Interviewer: The target is a PqqD family protein from the PVC group, possibly a single domain of it: MTYLQKKDVVARSVAGEHLLIPVQGCTASVYTLNGVGRWLWALIETPRTEEDLDAAIVARYHIPRETACADVRRFLSDLTRMGLVEKQG
The starting antibody Fv is: VH: EVQLLESGGGLVQPGGSLRLSCAASGFTFSNYNMSWVRQAPGKGLEWVSAISSDGGNTYYADSVKGRFTISRDNSKNTLYLQMNSLRDEDTAVYYCAKSRSEDDPDGLDDWGQGTLVTVSS VL: DIQMTQSPSSLSASVGDRVTITCQASQDIAFVLNWYQQRPGKAPKLLIFERSNLHTGVPSRFSGSGSGTDFTFTISSLQPEDIATYYCQQTYRFPYTFGQGTKLEIK

Predicted structure:
């Protein structure tokens, strides 16, 4: 299972906030990212597995792998529920 | 205004030791990861070592691992590099550098002037 | 370790020219690439972080792009003060690594 940004989602930084803005259709909710979420979102500009994201977070941040896995899973679940990512495989 | 002032460089024989210091001011030192980067005369930049903001994690280039020890004293706003078993190829200007952001190692935005270490018979 | 290879190693250009420098990583580094300027006799200065973000106070003539393994640094209109050596650096994973540098001279 790989995750990829949907083409019609735009990322913007406004006043220190990182926003994901779906641009298709009528009004859609804007999703706000924290710093880690911004970084994970940038990683899925190309298709990546959950395991790829787990490894990247562990390599970048000094947190236990179990915590990294839980945070990545929640992040991907949120993006899937919001219709912001394409899933493949 | 961020200031980083390196000291402790000099002339040393192969196999010798030096301790570099970097005095920091103008920012909350204890919130930032710090790095040492070196540059041999006429050569490019080489990352040497990094240390996390609380000092709990240290990282080294393969070329210095086992010989160099990075440390910090957050009460004195000072970064250190203990260099042992020095070799001719360690001759370089050594820069102290600050990470751009508190949580992300996404660039080194402030650098000292550097201190020259010369390892020569 | 991730190796970073810059092209060209050196170049000469005239004031007002568009200058392009490339940086290639030996492995995928996603977007996590920085660009530095080092003027002769000075410490390096951060220009661009995370591929394309201009650091505070950096003129808009500097830009960066790319993804994965291939990255480009551009000066849109070369100025006399841009004489320097430029370095790319990945900070995707330890050990961090720099490219070998590109020396830029003004004709």
Where do they meet?

Designer: At a largely helical patch running from Trp39 and Leu43 to Arg60, and the loop around His62. The light chain lays L:Phe31 against Trp39, Ala42 and Leu43, while acidic binder residues pair with Arg38, Arg48 and Arg60. H: and L: mark the heavy and light chains, each numbered sequentially, and unprefixed residues are the target's. All structures and binding outcomes here come from computation, not measurement.

Interviewer: What does L:Tyr92→Thr do?

Designer: Computed binding goes down sharply. The CDR-L3 tyrosine only grazes Trp39, Leu43, Arg48 and Ala56, yet with threonine the complex cannot be placed reliably. The ring may fill space that a short side chain leaves open.

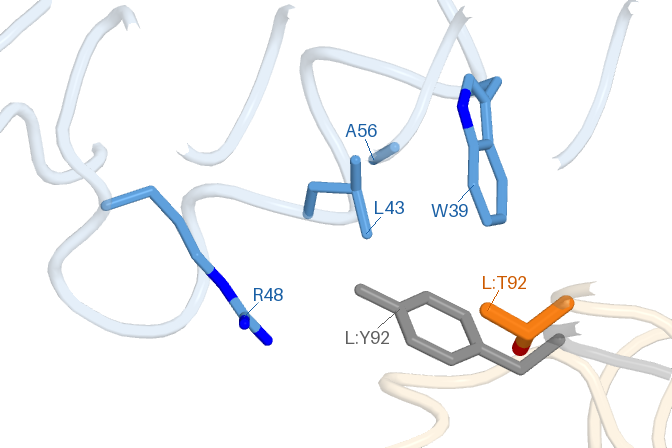
L:Tyr92→Thr near Trp39, Leu43, Arg48 and Ala56, with the old side chain gray, the new one orange and target residues blue. Dashes in these pictures mark polar contacts in a single prediction; some don't hold up in repeat predictions, and the text doesn't count them.

Interviewer: And L:Phe31→Tyr?

Designer: It is predicted to bind far worse, with no dependable pose. This CDR-L1 ring rests on the nonpolar surface of Trp39, Ala42 and Leu43, where an added hydroxyl plausibly lacks room or a partner.

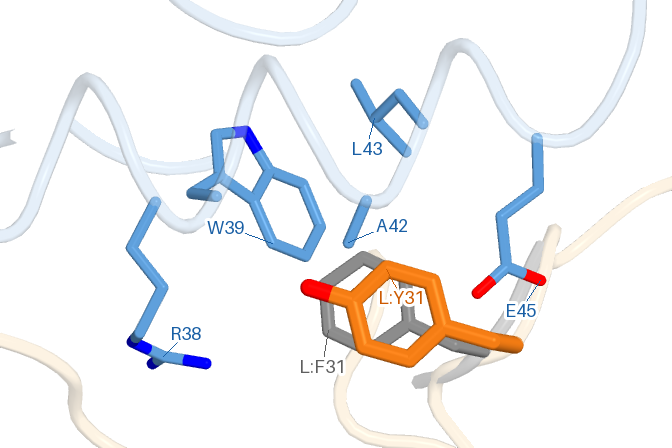
L:Phe31→Tyr with Trp39, Ala42 and Leu43.

Interviewer: How does H:Asn33→His/L:Tyr92→Phe fare?

Designer: Predicted binding is improved, and this becomes the parent sequence, the one further steps build on. L:Phe92 settles against Trp39 and Ala56, which the tyrosine only brushed. Neither residue at H:33, in CDR-H1, holds a lasting contact. Closer nonpolar packing could explain the gain, but the mutations arrive together, so neither can claim it.

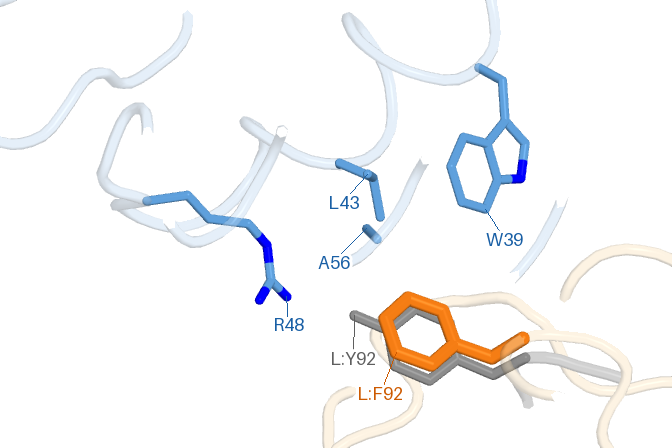
L:Tyr92→Phe with Trp39, Leu43, Arg48 and Ala56.

Interviewer: What about L:Ala30→Lys/L:Thr91→Ile?

Designer: The pair ranks much worse and yields no trustworthy pose. L:Ala30 sits at the edge of Leu43 and Arg48, and L:Thr91 hydrogen-bonds to Arg60 through its backbone. Lysine may be repelled by Arg48, or isoleucine may disturb that backbone.

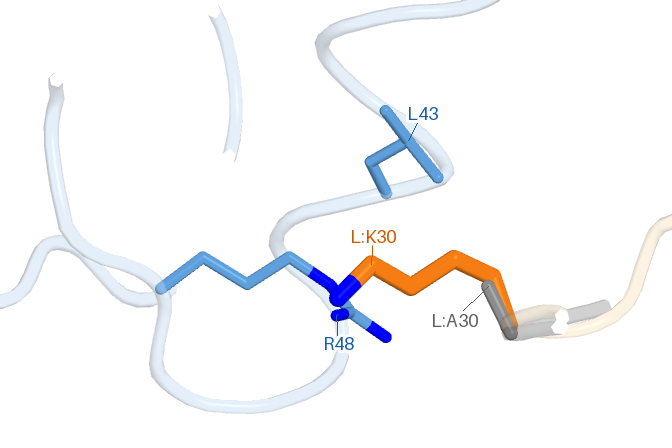
L:Ala30→Lys laid onto the parent's pose, beside Leu43 and Arg48.

Interviewer: What comes of H:Ser99→Glu?

Designer: Computed binding goes down. Neither side chain at this CDR-H3 position engages the target consistently, so the contacts do not explain the loss.

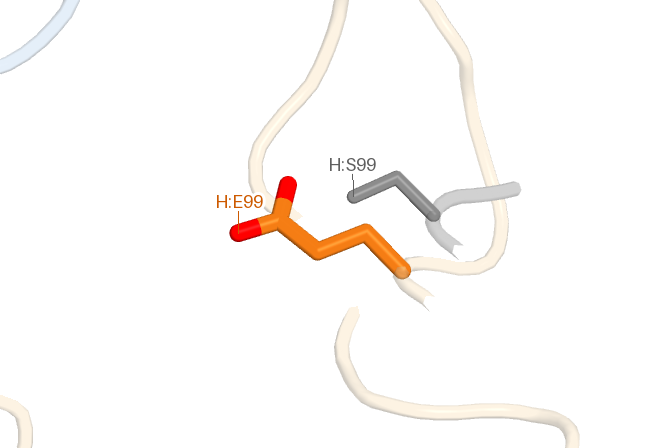
H:Ser99→Glu, with no target residue close enough to draw.

Interviewer: And L:Glu50→Asp/L:Arg93→Leu?

Designer: Predicted binding is greatly reduced, and the pose becomes uncertain. In the parent, L:Glu50 of CDR-L2 forms a salt bridge with Arg38, and L:Arg93 leans on Ala59. Aspartate keeps the charge but may fall short, while leucine gives up both length and charge. Either could be responsible.

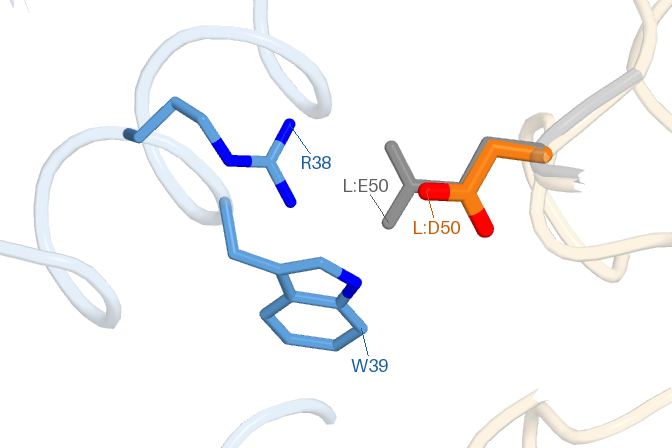
L:Glu50→Asp laid onto the parent's pose, near Arg38 and Trp39.

Interviewer: Does H:Leu108→Ile make a difference?

Designer: Predicted binding is essentially unchanged. These are similar nonpolar residues, and neither keeps hold of the target from this part of CDR-H3. The parent stays.

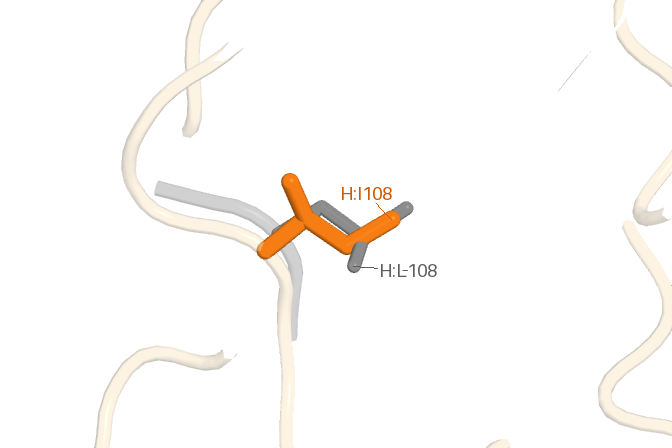
H:Leu108→Ile, with no target residue in drawing range.

Interviewer: What happens with H:Tyr59→Leu/L:Phe92→Tyr?

Designer: It is predicted to bind better and becomes the parent. H:Leu59, in CDR-H2, lies against His62 as the tyrosine did. The restored L:Tyr92 keeps Ala56 and trades Trp39 packing for a hydrogen bond to Arg48.

The pose also shifts. H:His33 now touches and hydrogen-bonds to His62, and H:Asn57 bonds to that residue's backbone. The salt bridges from L:Glu50 to Arg38 and L:Arg51 to Glu45 go, as does the contact of H:Pro105 with Arg60. A closer hold on the His62 loop seems to outweigh those losses, though neither mutation is isolated.

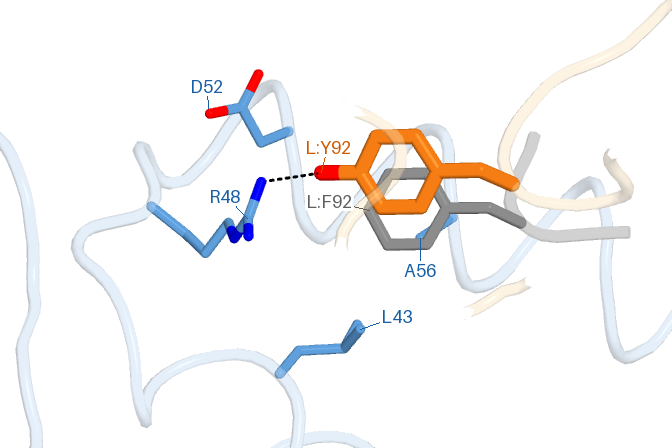
L:Phe92→Tyr with Leu43, Arg48, Asp52 and Ala56, the old binder laid onto the new pose.

Interviewer: How about H:Asp106→Pro/L:Tyr92→Lys?

Designer: Computed binding goes down steeply, leaving no credible pose. Proline cannot make the salt bridge from H:Asp106 to Arg60, and it constrains CDR-H3. Lysine replaces the ring that contacts Ala56 and Arg48, bringing a positive charge near that arginine. Both are plausible causes.

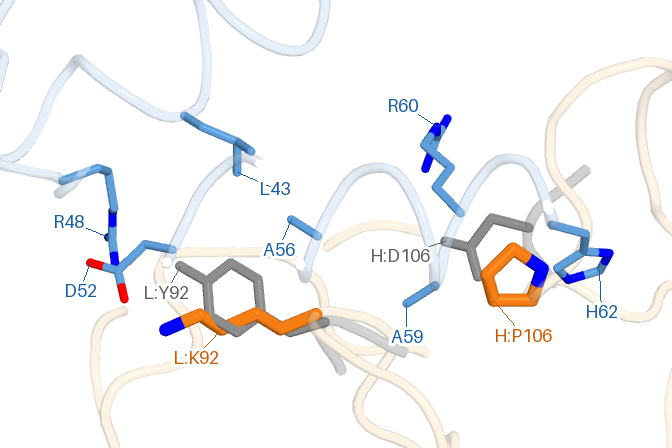
L:Tyr92→Lys/H:Asp106→Pro laid onto the parent's pose, with Arg48, Ala56 and Arg60.

Interviewer: And H:Asp104→Pro/L:Tyr92→Phe?

Designer: It ranks about level, so the parent is kept. H:Pro104 exchanges a salt bridge with Arg60 for packing against Arg60 and Tyr61. L:Phe92 loses the Arg48 hydrogen bond but regains Trp39. As the pose moves, the Arg38 and Glu45 salt bridges return and L:Ser67 bonds to Glu45, while H:His33 leaves His62 and H:Asn57 loses its backbone bond there. Gains on one side appear to cancel losses on the other.

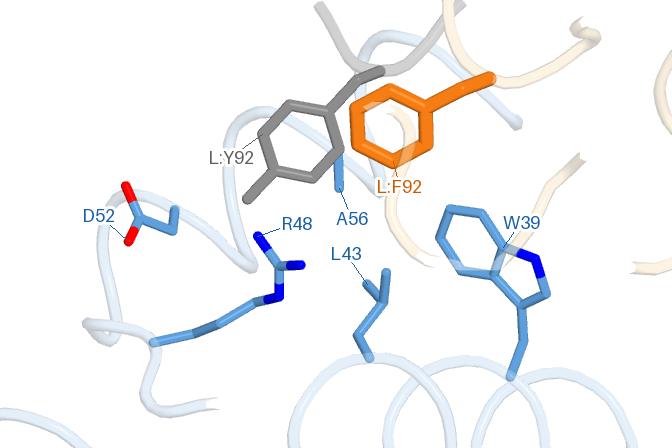
L:Tyr92→Phe with Trp39, Arg48 and Ala56.

Interviewer: What does H:Asn57→Met/H:Pro105→Trp do?

Designer: Predicted binding is reduced. Methionine still touches His62 but loses asparagine's backbone hydrogen bond and its contact with Pro64, and H:His33 lets go of His62. H:Trp105 hydrogen-bonds with Arg60, where proline rested on Tyr61. H:Asp104 picks up Tyr61, the Arg38 and Glu45 salt bridges return, and H:Arg100 no longer sits near the like charge of Arg60. Those gains apparently fail to repay the looser hold on the His62 loop.

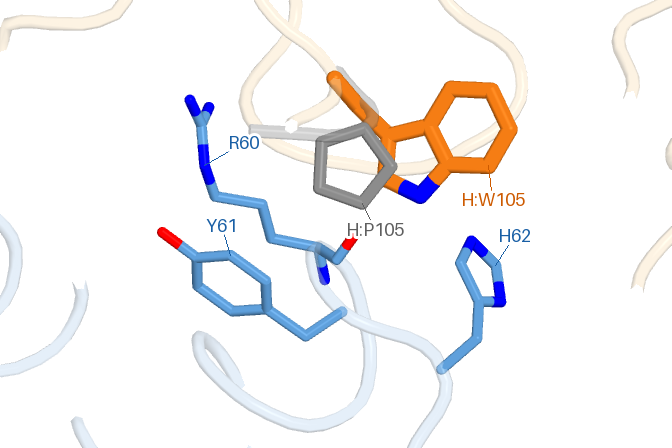
H:Pro105→Trp with Arg60, Tyr61 and His62.

Interviewer: What about H:Asp106→Glu/L:Tyr92→Arg?

Designer: That ranks far worse, with no settled pose. Glutamate keeps the charge that pairs with Arg60 but changes its reach, and arginine puts a positive group near Arg48 in place of the ring. The effects cannot be separated, though every nonaromatic residue tried at L:92 has come with a large predicted loss.

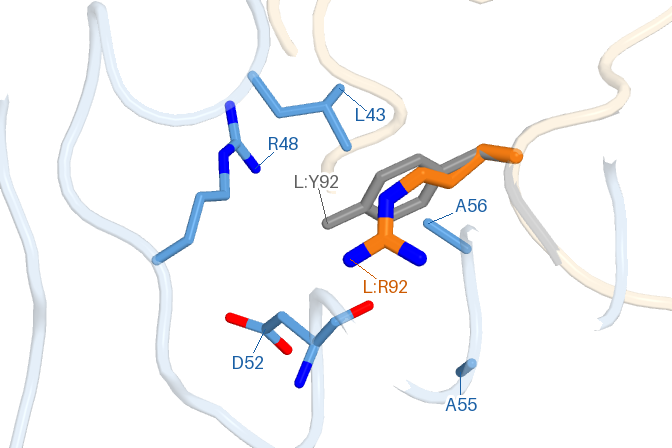
L:Tyr92→Arg laid onto the parent's pose, near Arg48, Asp52 and Ala56.

Interviewer: And H:Ser99→Glu on the present parent?

Designer: Computed binding goes up, and the mutation is carried forward. Where serine had no stable contact, glutamate lies against His62 and hydrogen-bonds to it. H:His33 moves its hydrogen bond from His62 to the Tyr61 backbone, H:Pro105 regains Arg60, and the close approach of H:Arg100 to Arg60 disappears. The same mutation ranked worse earlier, so the intervening pose shift probably brought His62 within reach.

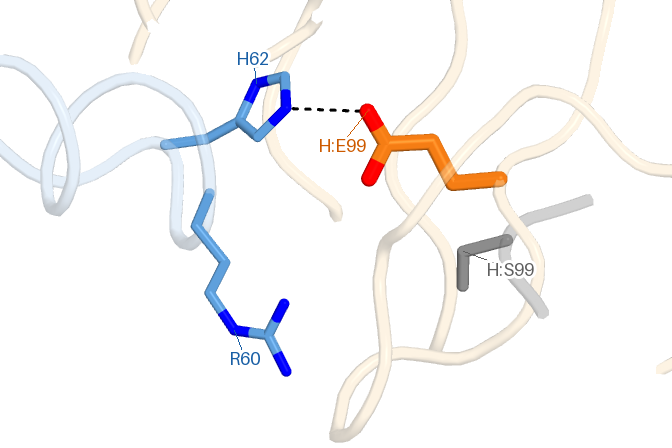
H:Ser99→Glu with Arg60 and His62.

Interviewer: How does L:Ala30→Phe/L:Tyr96→Ala come out?

Designer: It is predicted to bind much worse, and no reliable pose emerges. Alanine at L:96 cannot make the tyrosine's hydrogen bonds to His62 and the Ala59 backbone. Phenylalanine at L:30 may also crowd Leu43 and Arg48, which the small alanine only skims.

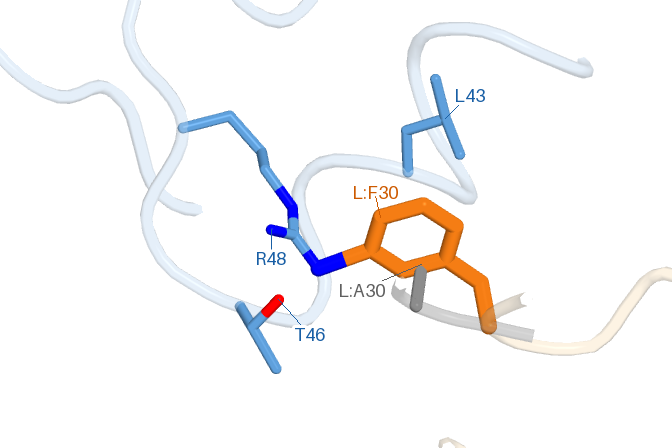
L:Ala30→Phe with Leu43, Thr46 and Arg48.

Interviewer: And L:Asp28→Tyr/L:Phe31→Val?

Designer: Predicted binding is heavily reduced, and the placement is unresolved. Tyrosine lacks the charge for the salt bridge from L:Asp28 to Arg48, and valine is probably too small to cover Trp39, Ala42 and Leu43. The step alters both CDR-L1 contacts at once.

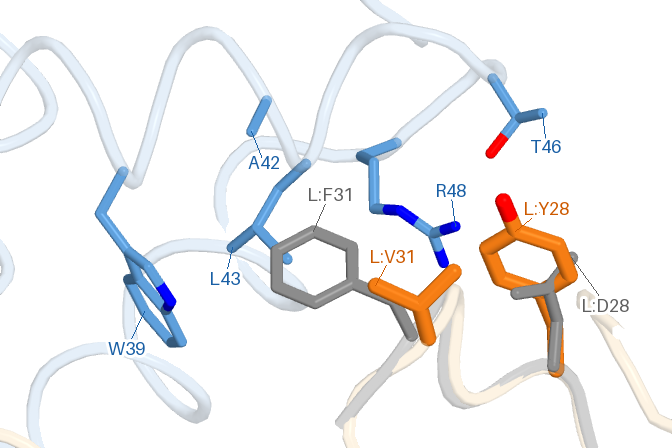
L:Asp28→Tyr/L:Phe31→Val laid onto the parent's pose, with Trp39, Ala42, Leu43 and Arg48.

Interviewer: What follows from L:Asp28→Gln/L:Glu50→Asp?

Designer: Computed binding goes down a long way, with no convincing pose. Neutral glutamine cannot keep the salt bridge with Arg48. L:Glu50 in this parent hydrogen-bonds to Trp39 and pairs with Arg60, and the shorter aspartate may not reach both. Aspartate here has now appeared in two large predicted losses, but never alone.

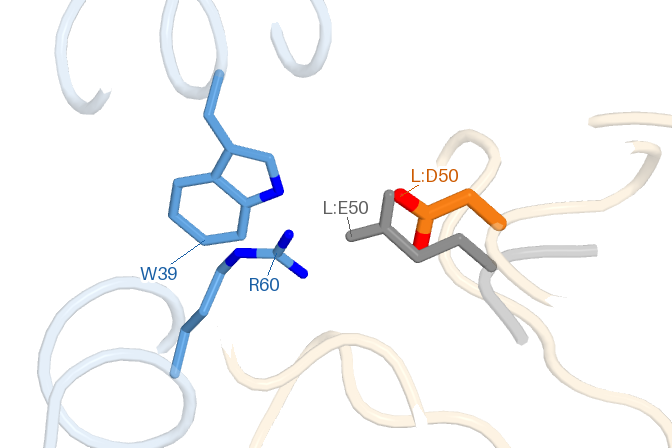
L:Glu50→Asp with Trp39 and Arg60.

Interviewer: What about L:His55→Lys?

Designer: It ranks much the same, and the parent stands. Neither residue at this CDR-L2 position has a persistent target contact, which may be why the added charge is tolerated.

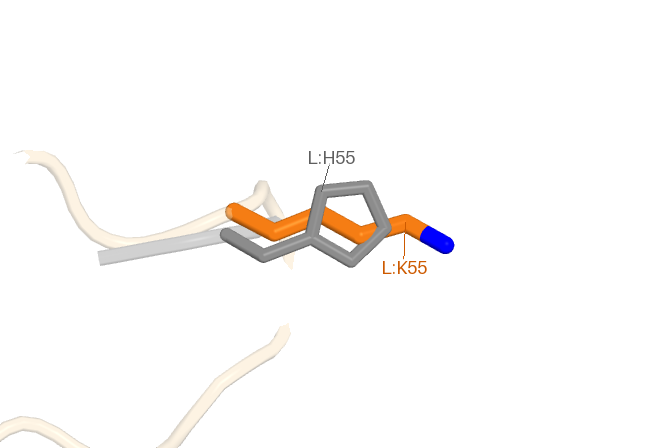
L:His55→Lys, with no target residue near enough to show.

Interviewer: And H:His33→Asn/L:Phe31→Leu?

Designer: The variant is predicted to bind far worse and has no well-defined pose. It removes the histidine that bonds to the Tyr61 backbone and rests on His62. Leucine stays nonpolar but lacks the flat face that phenylalanine offers Trp39, Ala42 and Leu43. Either loss may matter.

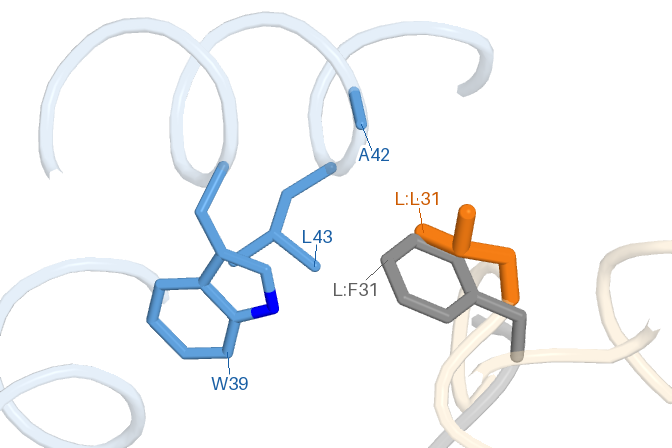
L:Phe31→Leu with Trp39, Ala42 and Leu43.

Interviewer: Which design comes out best overall?

Designer: The one carrying H:Asn33→His/H:Tyr59→Leu/H:Ser99→Glu, with the light chain back at its starting sequence. It is predicted to bind far better than the start, and its interface is modelled with confidence.
Its sequence is: VH: EVQLLESGGGLVQPGGSLRLSCAASGFTFSNYHMSWVRQAPGKGLEWVSAISSDGGNTLYADSVKGRFTISRDNSKNTLYLQMNSLRDEDTAVYYCAKERSEDDPDGLDDWGQGTLVTVSS VL: DIQMTQSPSSLSASVGDRVTITCQASQDIAFVLNWYQQRPGKAPKLLIFERSNLHTGVPSRFSGSGSGTDFTFTISSLQPEDIATYYCQQTYRFPYTFGQGTKLEIK

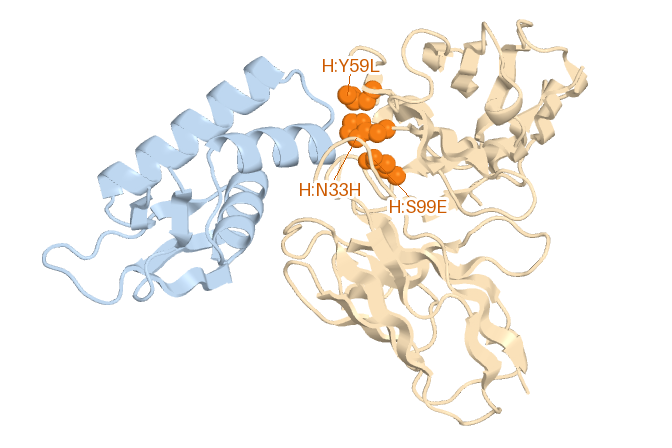
The whole final complex, with the target pale blue, the binder pale orange and side chains that differ from the start as orange spheres.

Interviewer: So what does this target want from a binder?

Designer: The predictions favor phenylalanine at L:31 over Trp39, Ala42 and Leu43, and an aromatic ring at L:92 beside Ala56, where tyrosine can also bond to Arg48. They favor acids facing the arginines: L:Asp28 at Arg48, and L:Glu50, H:Asp106 and H:Asp104 at Arg60, although the last gives way to proline in a pair with no net predicted cost.

Around His62, they favor hydrogen-bonding side chains at H:His33, H:Asn57, H:Glu99 and L:Tyr96, with the glutamate helping only once the pose suits it. L:Arg93 pairs with Asp52, L:Phe94 covers Val58, Ala59 and His62, and H:Pro105 rests on Arg60.

The clearest things to avoid, from single mutations, are tyrosine at L:31 and threonine at L:92. Paired mutations also caution against positive charge near Arg48, bulk at L:30, smaller residues at L:31 or L:96, a neutral L:28, a shorter acid at L:50 and replacing H:Asp106.